The target is a PAS domain-containing protein.

Target sequence: MTLRRGVLAAIDADRGAFRSRFSALIDEHGLDLALPPARSDRPADRTERESVLVDRVRAFDDLPLGLTLTGPAYRDTPVVYVNRWFREWTGYALDELRGRNPRLFQGADPDADARADFREALSTWSAVTVELRNRRRDGTPFANRVSLRPLFGDAGTVTHWIAAQEPKAIDRSGEDSR

Starting minibinder sequence: DHEEEELRLLREIFGDEEFARKMRERYLEAPRKMYEEGWFESREEYERFLEKRRRHLEIVHEYVMRERR

Predicted complex (target, then binder):
Amino acid sequence: MTLRRGVLAAIDADRGAFRSRFSALIDEHGLDLALPPARSDRPADRTERESVLVDRVRAFDDLPLGLTLTGPAYRDTPVVYVNRWFREWTGYALDELRGRNPRLFQGADPDADARADFREALSTWSAVTVELRNRRRDGTPFANRVSLRPLFGDAGTVTHWIAAQEPKAIDRSGEDSR
Amino acid sequence: DHEEEELRLLREIFGDEEFARKMRERYLEAPRKMYEEGWFESREEYERFLEKRRRHLEIVHEYVMRERR
Repeated sequence: MTLRRGVLAAIDADRGAFRSRFSALIDEHGLDLALPPARSDRPADRTERESVLVDRVRAFDDLPLGLTLTGPAYRDTPVVYVNRWFREWTGYALDELRGRNPRLFQGADPDADARADFREALSTWSAVTVELRNRRRDGTPFANRVSLRPLFGDAGTVTHWIAAQEPKAIDRSGEDSR
Repeated sequence: DHEEEELRLLREIFGDEEFARKMRERYLEAPRKMYEEGWFESREEYERFLEKRRRHLEIVHEYVMRERR
């Protein structure tokens, strides 16, 4: 299993299964991560389910893989949390991201084919991997490989979505390709 | 078997035009493609994913039918 797919599946782990899935990923991919302690501090407007998901994504704050947790599709997938690595890569602070749709990373020139692919995955409650151009906060373009999948709550509904991003800086020869 | 019931629920949610535009082959193929691409560590994980997805569809269907009353 690829690292990005394994991480996304681990975040969707059943109750009580995350720790073992995290350890398996560390062993399989030779990662230098430790499971952080659970945070006791919870915002008043965050459910227990959402707090669990945020804590799972935080376990990968230092992984060089971008992670974006959002709410449900009917609310236009508003950002709930973005891991530290991707916040640092893009230059966005979390409070600039929270509540906004991740299309914000596309800037003023959105990719219609990528958006159609994301829409299909959202409508079929399945995964998709899309390659598209994104922009940092300062406007710098970068290539991004995005893998998106649903996260199911205990009641069986899709409560959240999780995306993995594999960004790559665009060199001079790639920057002028439009 | 499960697939036929899921398709019936989708048709009732979206109607025949919307169903044809969106769904039959794509709805059925998407999780199979996930399995083939290695999204699951085991067949059992895949089957649990399918169960959750079916339950979600049933909940959405019940909500839509209730709102139409």

All structures here are computed rather than measured, as is every judgment that a substitution strengthens, weakens or preserves binding.

The first candidate carries I59H in the binder's third helix, where Ile59 rests against the target's Thr157. With this substitution, predicted binding rises. His59 keeps the Thr157 contact and adds a hydrogen bond to the backbone of the target's Ala155. The gain probably comes from offering this loop a polar partner, which isoleucine cannot do. I59H is carried into the working design.

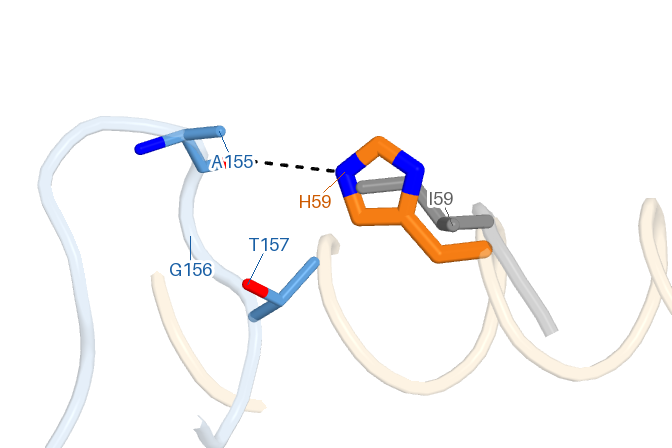
I59H is shown with the old side chain in gray, the new one in orange, and the target's Ala155, Gly156 and Thr157 in blue. The close-ups each come from a single predicted structure, whose polar contacts are dashed; some don't hold up in repeat predictions, and the text doesn't count them.

A turn back along the helix comes H56D. The binder's His56 lies against the target's Trp125, Thr157 and Val158 and hydrogen-bonds to Trp125 and the Val158 backbone, while its main chain bonds to that of the target's Gly156. All told, the variant is predicted to bind far more weakly. Asp56 retains most of these contacts, though the Gly156 bond goes and contacts shift elsewhere, including loss of the salt bridge from binder Glu45 to target Arg21. I suspect the main cost is stripping water from a carboxylate in a closely packed site. His56 stays.

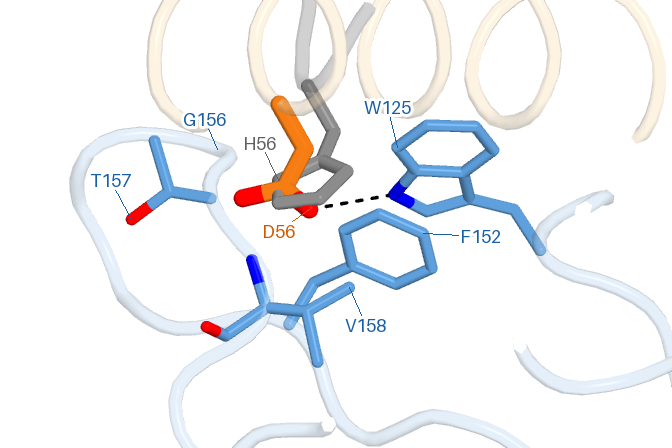
H56D is shown among the target's Trp125, Phe152, Gly156, Thr157 and Val158.

F19A shortens a side chain in the binder's second helix that has no consistent contact with the target. The substitution is computed to be favorable for binding. Ala19 makes no lasting contact either, but the binder's Arg26 trades its packing against target Glu120 for a hydrogen bond to target Ser123. Removing the ring may let the helix settle differently, although the contacts do not establish a cause. F19A joins I59H in the working design.

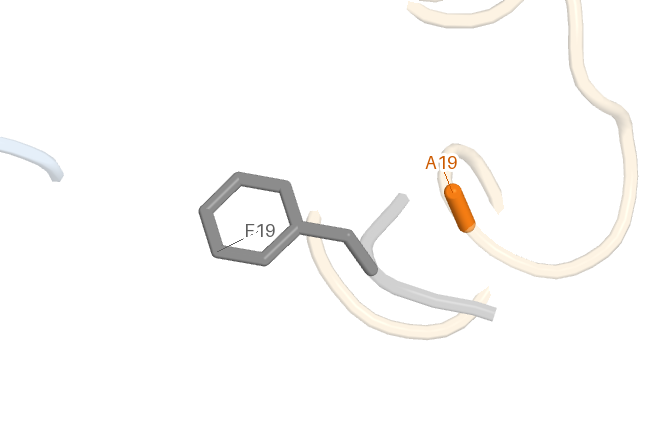
F19A is shown with no target residue near enough to draw.

Next is K52R, in the third helix. The binder's Lys52 forms a salt bridge with the target's Asp14 and leans on its Phe152. Modelled binding stays about level. Arg52 pairs with target Asp12 instead, keeps the Phe152 packing and adds a hydrogen bond to that residue's backbone, but it also approaches the target's positively charged Arg49. The gains and costs plausibly cancel, and the working design keeps lysine.

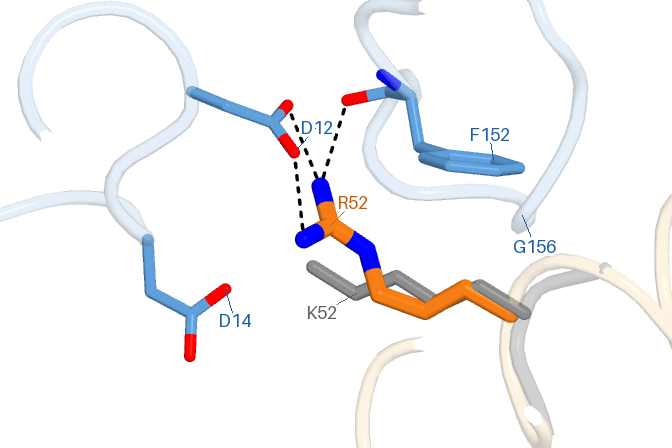
K52R is shown beside the target's Asp12, Asp14, Phe152 and Gly156.

V60P changes a third-helix valine that sits against the target's Trp125. This candidate is expected to bind much more weakly. Pro60 has no persistent contact with the target. Proline also lacks the amide hydrogen that a helical backbone uses, so it probably disturbs the helix as well as giving up the packing. Val60 is retained.

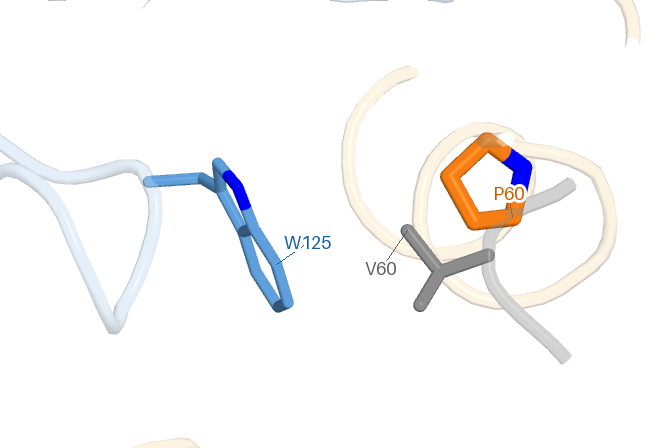
V60P is shown next to the target's Trp125.

With H59S we return to the binder's His59, which touches target Thr157 and hydrogen-bonds to the backbone of target Ala155. The substitution is roughly neutral for predicted binding. Ser59 only grazes Thr157, and the Ala155 bond is gone. That bond therefore cannot be the whole explanation for histidine's advantage over isoleucine, and the position may simply suit a polar residue. Histidine remains in the working design.

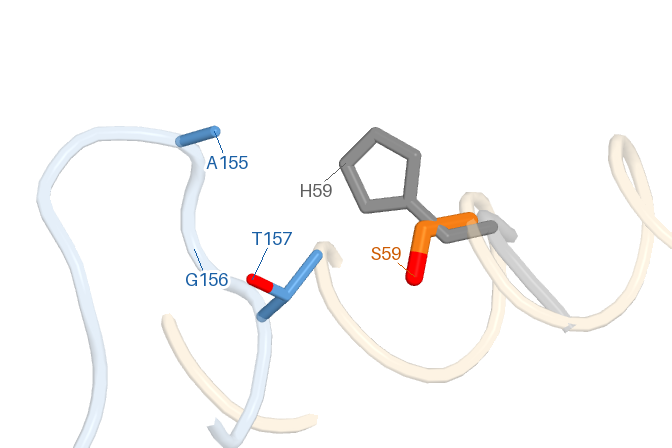
H59S is shown with the target's Ala155, Gly156 and Thr157.

M34W falls in the second helix, where the binder's Met34 lies across the target's Ser126 and Ala127. Computed binding drops sharply. The variant cannot be placed on the target with confidence, so there are no new contacts to interpret. A reasonable guess is that a rigid indole does not fit where a slender, flexible methionine does. Met34 is kept.

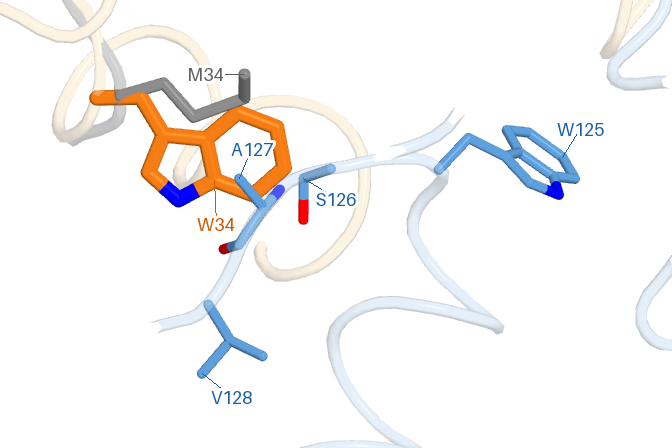
M34W is laid onto the earlier design's pose, beside the target's Trp125, Ser126, Ala127 and Val128.

In the same helix, R26E reverses a charge. The binder's Arg26 makes a salt bridge to the target's Glu120 and a hydrogen bond to its Ser123. Overall, the variant is predicted to bind more weakly. Glu26 loses those interactions and merely brushes the target's Glu120 and Thr124. That is consistent with a shorter, acidic side chain facing a like charge and having no hydrogen to donate. The arginine stays.

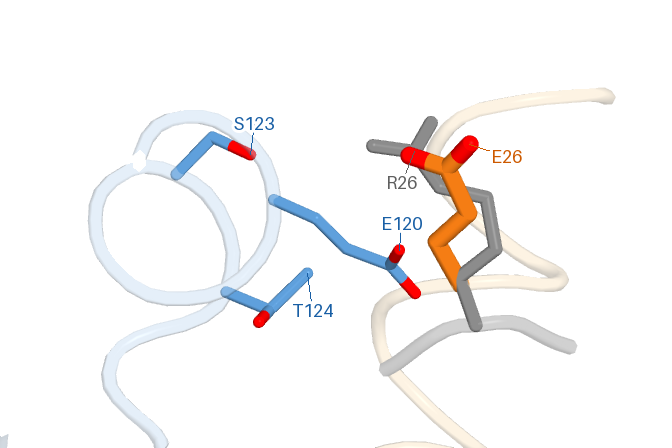
R26E is shown near the target's Glu120, Ser123 and Thr124.

H56D now comes up on a working design that includes F19A. The binder's His56 still nestles against the target's Trp125, Thr157 and Val158, with hydrogen bonds to Trp125 and the Gly156 and Val158 backbones. The substitution is strongly unfavorable for modelled binding. This time no reliable bound arrangement emerges, so the penalty for sheltering a charge remains an inference. The outcome agrees across the two backgrounds, and the candidate is set aside.

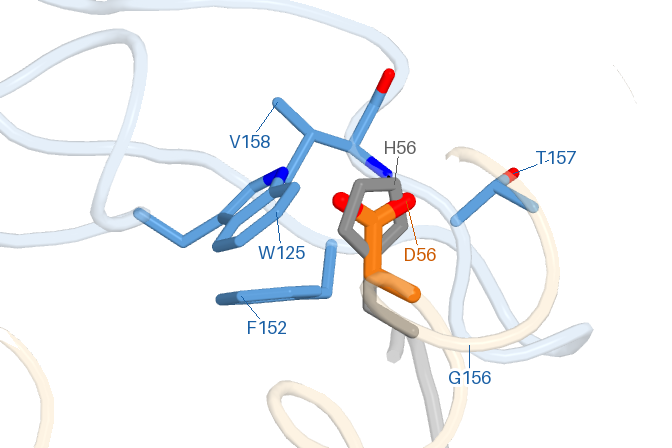
H56D, on the design carrying F19A, is shown with the target's Trp125, Phe152, Gly156, Thr157 and Val158.

L57G removes a third-helix side chain that presses on the target's Trp125. Predicted binding falls steeply. Gly57 scarcely reaches the indole. Elsewhere, binder Arg26 exchanges its hydrogen bond to target Ser123 for packing on target Glu120, and binder His56 picks up target Phe152. Lost hydrophobic contact and glycine's poor helix propensity probably both contribute, and this candidate cannot separate them. Leu57 is retained.

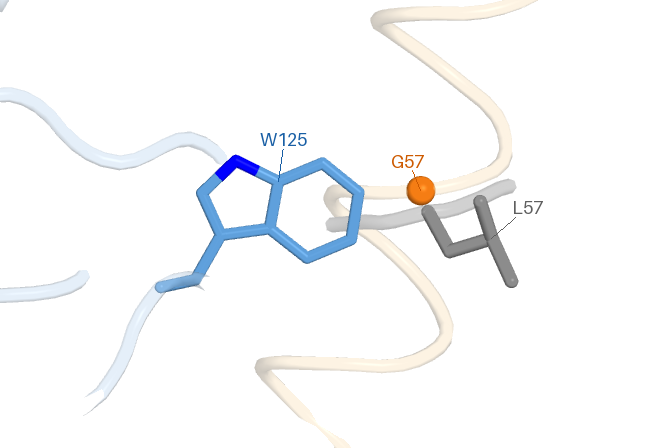
L57G is shown beside the target's Trp125.

Y27E concerns the binder's Tyr27, which meets the target's Trp125 from the second helix. The variant is computed to bind far more weakly. Glu27 makes only glancing contact with the target's Thr124 and Trp125. Binder Val60 also loses its contact with Trp125, while binder Arg26 gains one with Thr124. A carboxylate is presumably a poor replacement for an aromatic ring here, and the loosening seems to spread around the tryptophan. The working design keeps Tyr27.

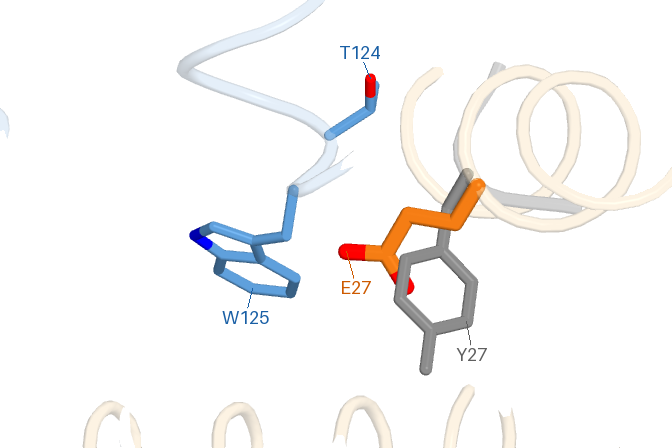
Y27E is shown with the target's Thr124 and Trp125.

One turn earlier lies M23F. In the working design, the binder's Met23 touches the target's Thr124. The substitution is favorable for predicted binding. Phe23 covers the target's Ser123 as well as Thr124, and I would infer that a broad, flat ring sits more steadily on this end of the target helix than a flexible chain does. M23F is carried forward with I59H and F19A.

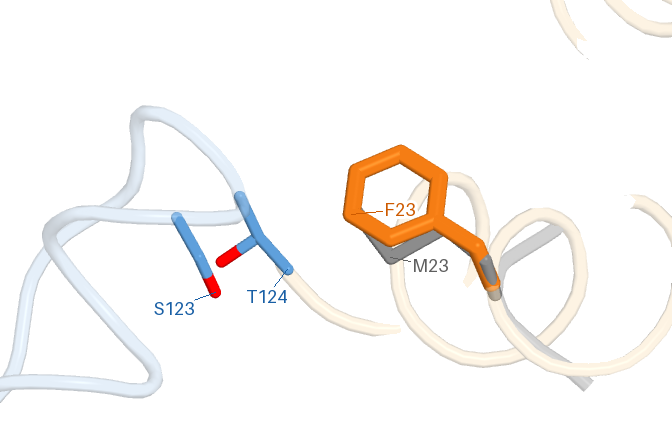
M23F is shown against the target's Ser123 and Thr124.

H56L puts an aliphatic side chain in place of the binder's His56, which at this stage contacts the target's Trp125, Thr157 and Val158 and hydrogen-bonds to Trp125 and the Val158 backbone. Expected binding drops a long way. Leu56 finds packing on the target's Trp125, Phe152 and Thr157 but loses the hydrogen bonds, and the salt bridge from binder Lys52 to target Asp14 also disappears. Hydrophobic bulk alone appears insufficient, perhaps because it leaves the Val158 backbone without a partner. His56 is kept.

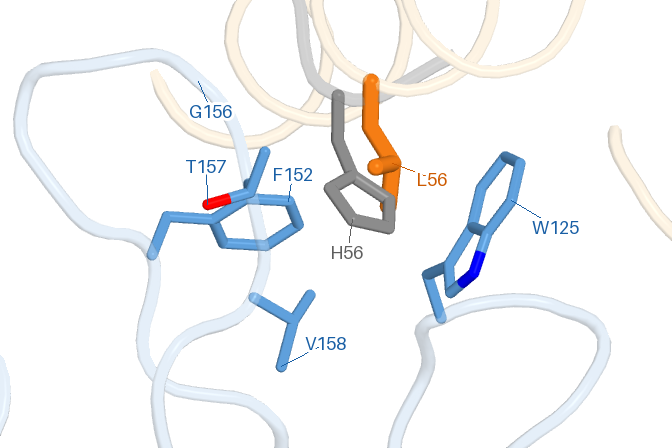
H56L is shown among the target's Trp125, Phe152, Gly156, Thr157 and Val158.

H56Q replaces the same histidine, with its packing and its hydrogen bonds to the target's Trp125 and Val158. All told, this variant is predicted to bind about as well as the working design. Gln56 preserves the packing on the target's Trp125, Thr157 and Val158 and the bond to the Val158 backbone, though not the bond to Trp125. Taken with aspartate and leucine, this suggests that the site needs an uncharged polar side chain able to reach that backbone, and can spare the Trp125 hydrogen bond. The working design is unchanged.

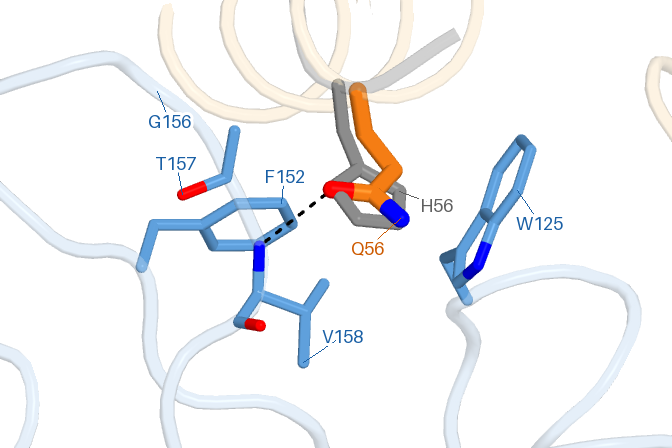
H56Q is shown with the target's Trp125, Phe152, Gly156, Thr157 and Val158.

Next door, R55N alters the binder's Arg55, which lies along the target's Ala155 and Gly156 and hydrogen-bonds to the backbones of its Asp154 and Ala155. The substitution is essentially neutral for computed binding. Asn55 keeps only the Gly156 contact. The arginine's hydrogen bonds may be worth little on balance, since water competes for them and ordering a long side chain has a cost. Arg55 stays.

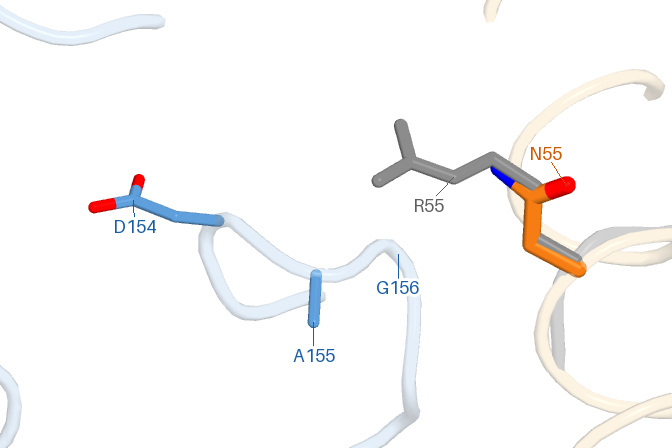
R55N is shown beside the target's Asp154, Ala155 and Gly156.

R55H starts from the same arginine and its contacts along the target loop from Asp154 to Gly156. Modelled binding holds roughly level. His55 retains the Ala155 backbone bond and the Gly156 packing but lets go of Asp154. With arginine, asparagine and histidine faring alike, the position looks tolerant, at least of polar residues. The substitution is not carried forward.

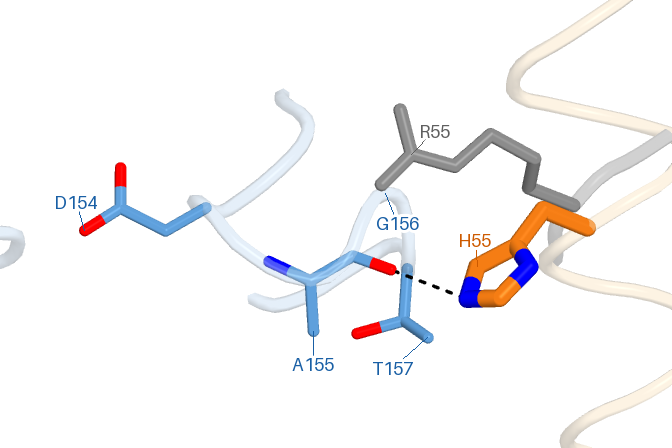
R55H is shown with the target's Asp154, Ala155, Gly156 and Thr157.

The best design overall combines F19A, M23F and I59H. It is predicted to bind far better than the starting design, and its interface is modelled with confidence.

Final sequence: DHEEEELRLLREIFGDEEAARKFRERYLEAPRKMYEEGWFESREEYERFLEKRRRHLEHVHEYVMRERR

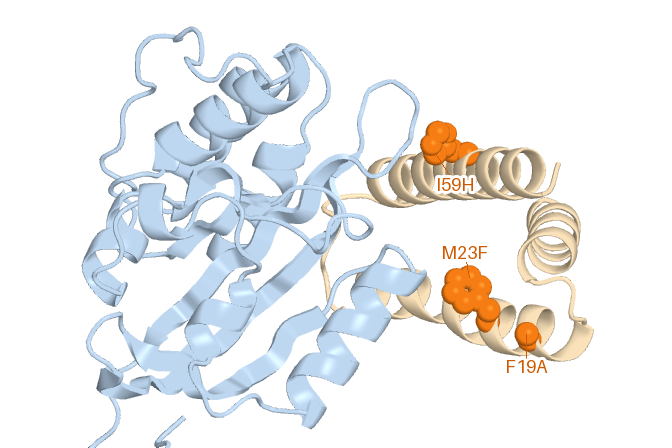
The whole final complex is shown with the target in pale blue, the binder in pale orange, and the side chains that differ from the start as orange spheres.

What the predictions favor most is close packing around the target's Trp125, supplied by an aromatic residue at binder position 27 and helix-compatible hydrophobic residues at 57 and 60. Beside these, position 56 does best with an uncharged hydrogen-bonding side chain, histidine or glutamine, that reaches the backbone of the target's Val158. Along the binder's second helix, they prefer alanine to phenylalanine at 19, phenylalanine to methionine at 23, methionine to tryptophan at 34, and arginine to glutamate at 26, opposite the target's Glu120.

There is more latitude at binder positions 55 and 59, which accept different polar residues, and at 52, which takes lysine or arginine. The binder's Trp39, Phe49 and Arg53 also pack against the target, and its Glu45 pairs with the target's Arg21, but their importance is untested. The predictions argue against acidic residues at binder positions 26, 27 and 56, a purely hydrophobic residue at 56, a bulky ring at 34, and glycine or proline where the third helix meets the target's Trp125.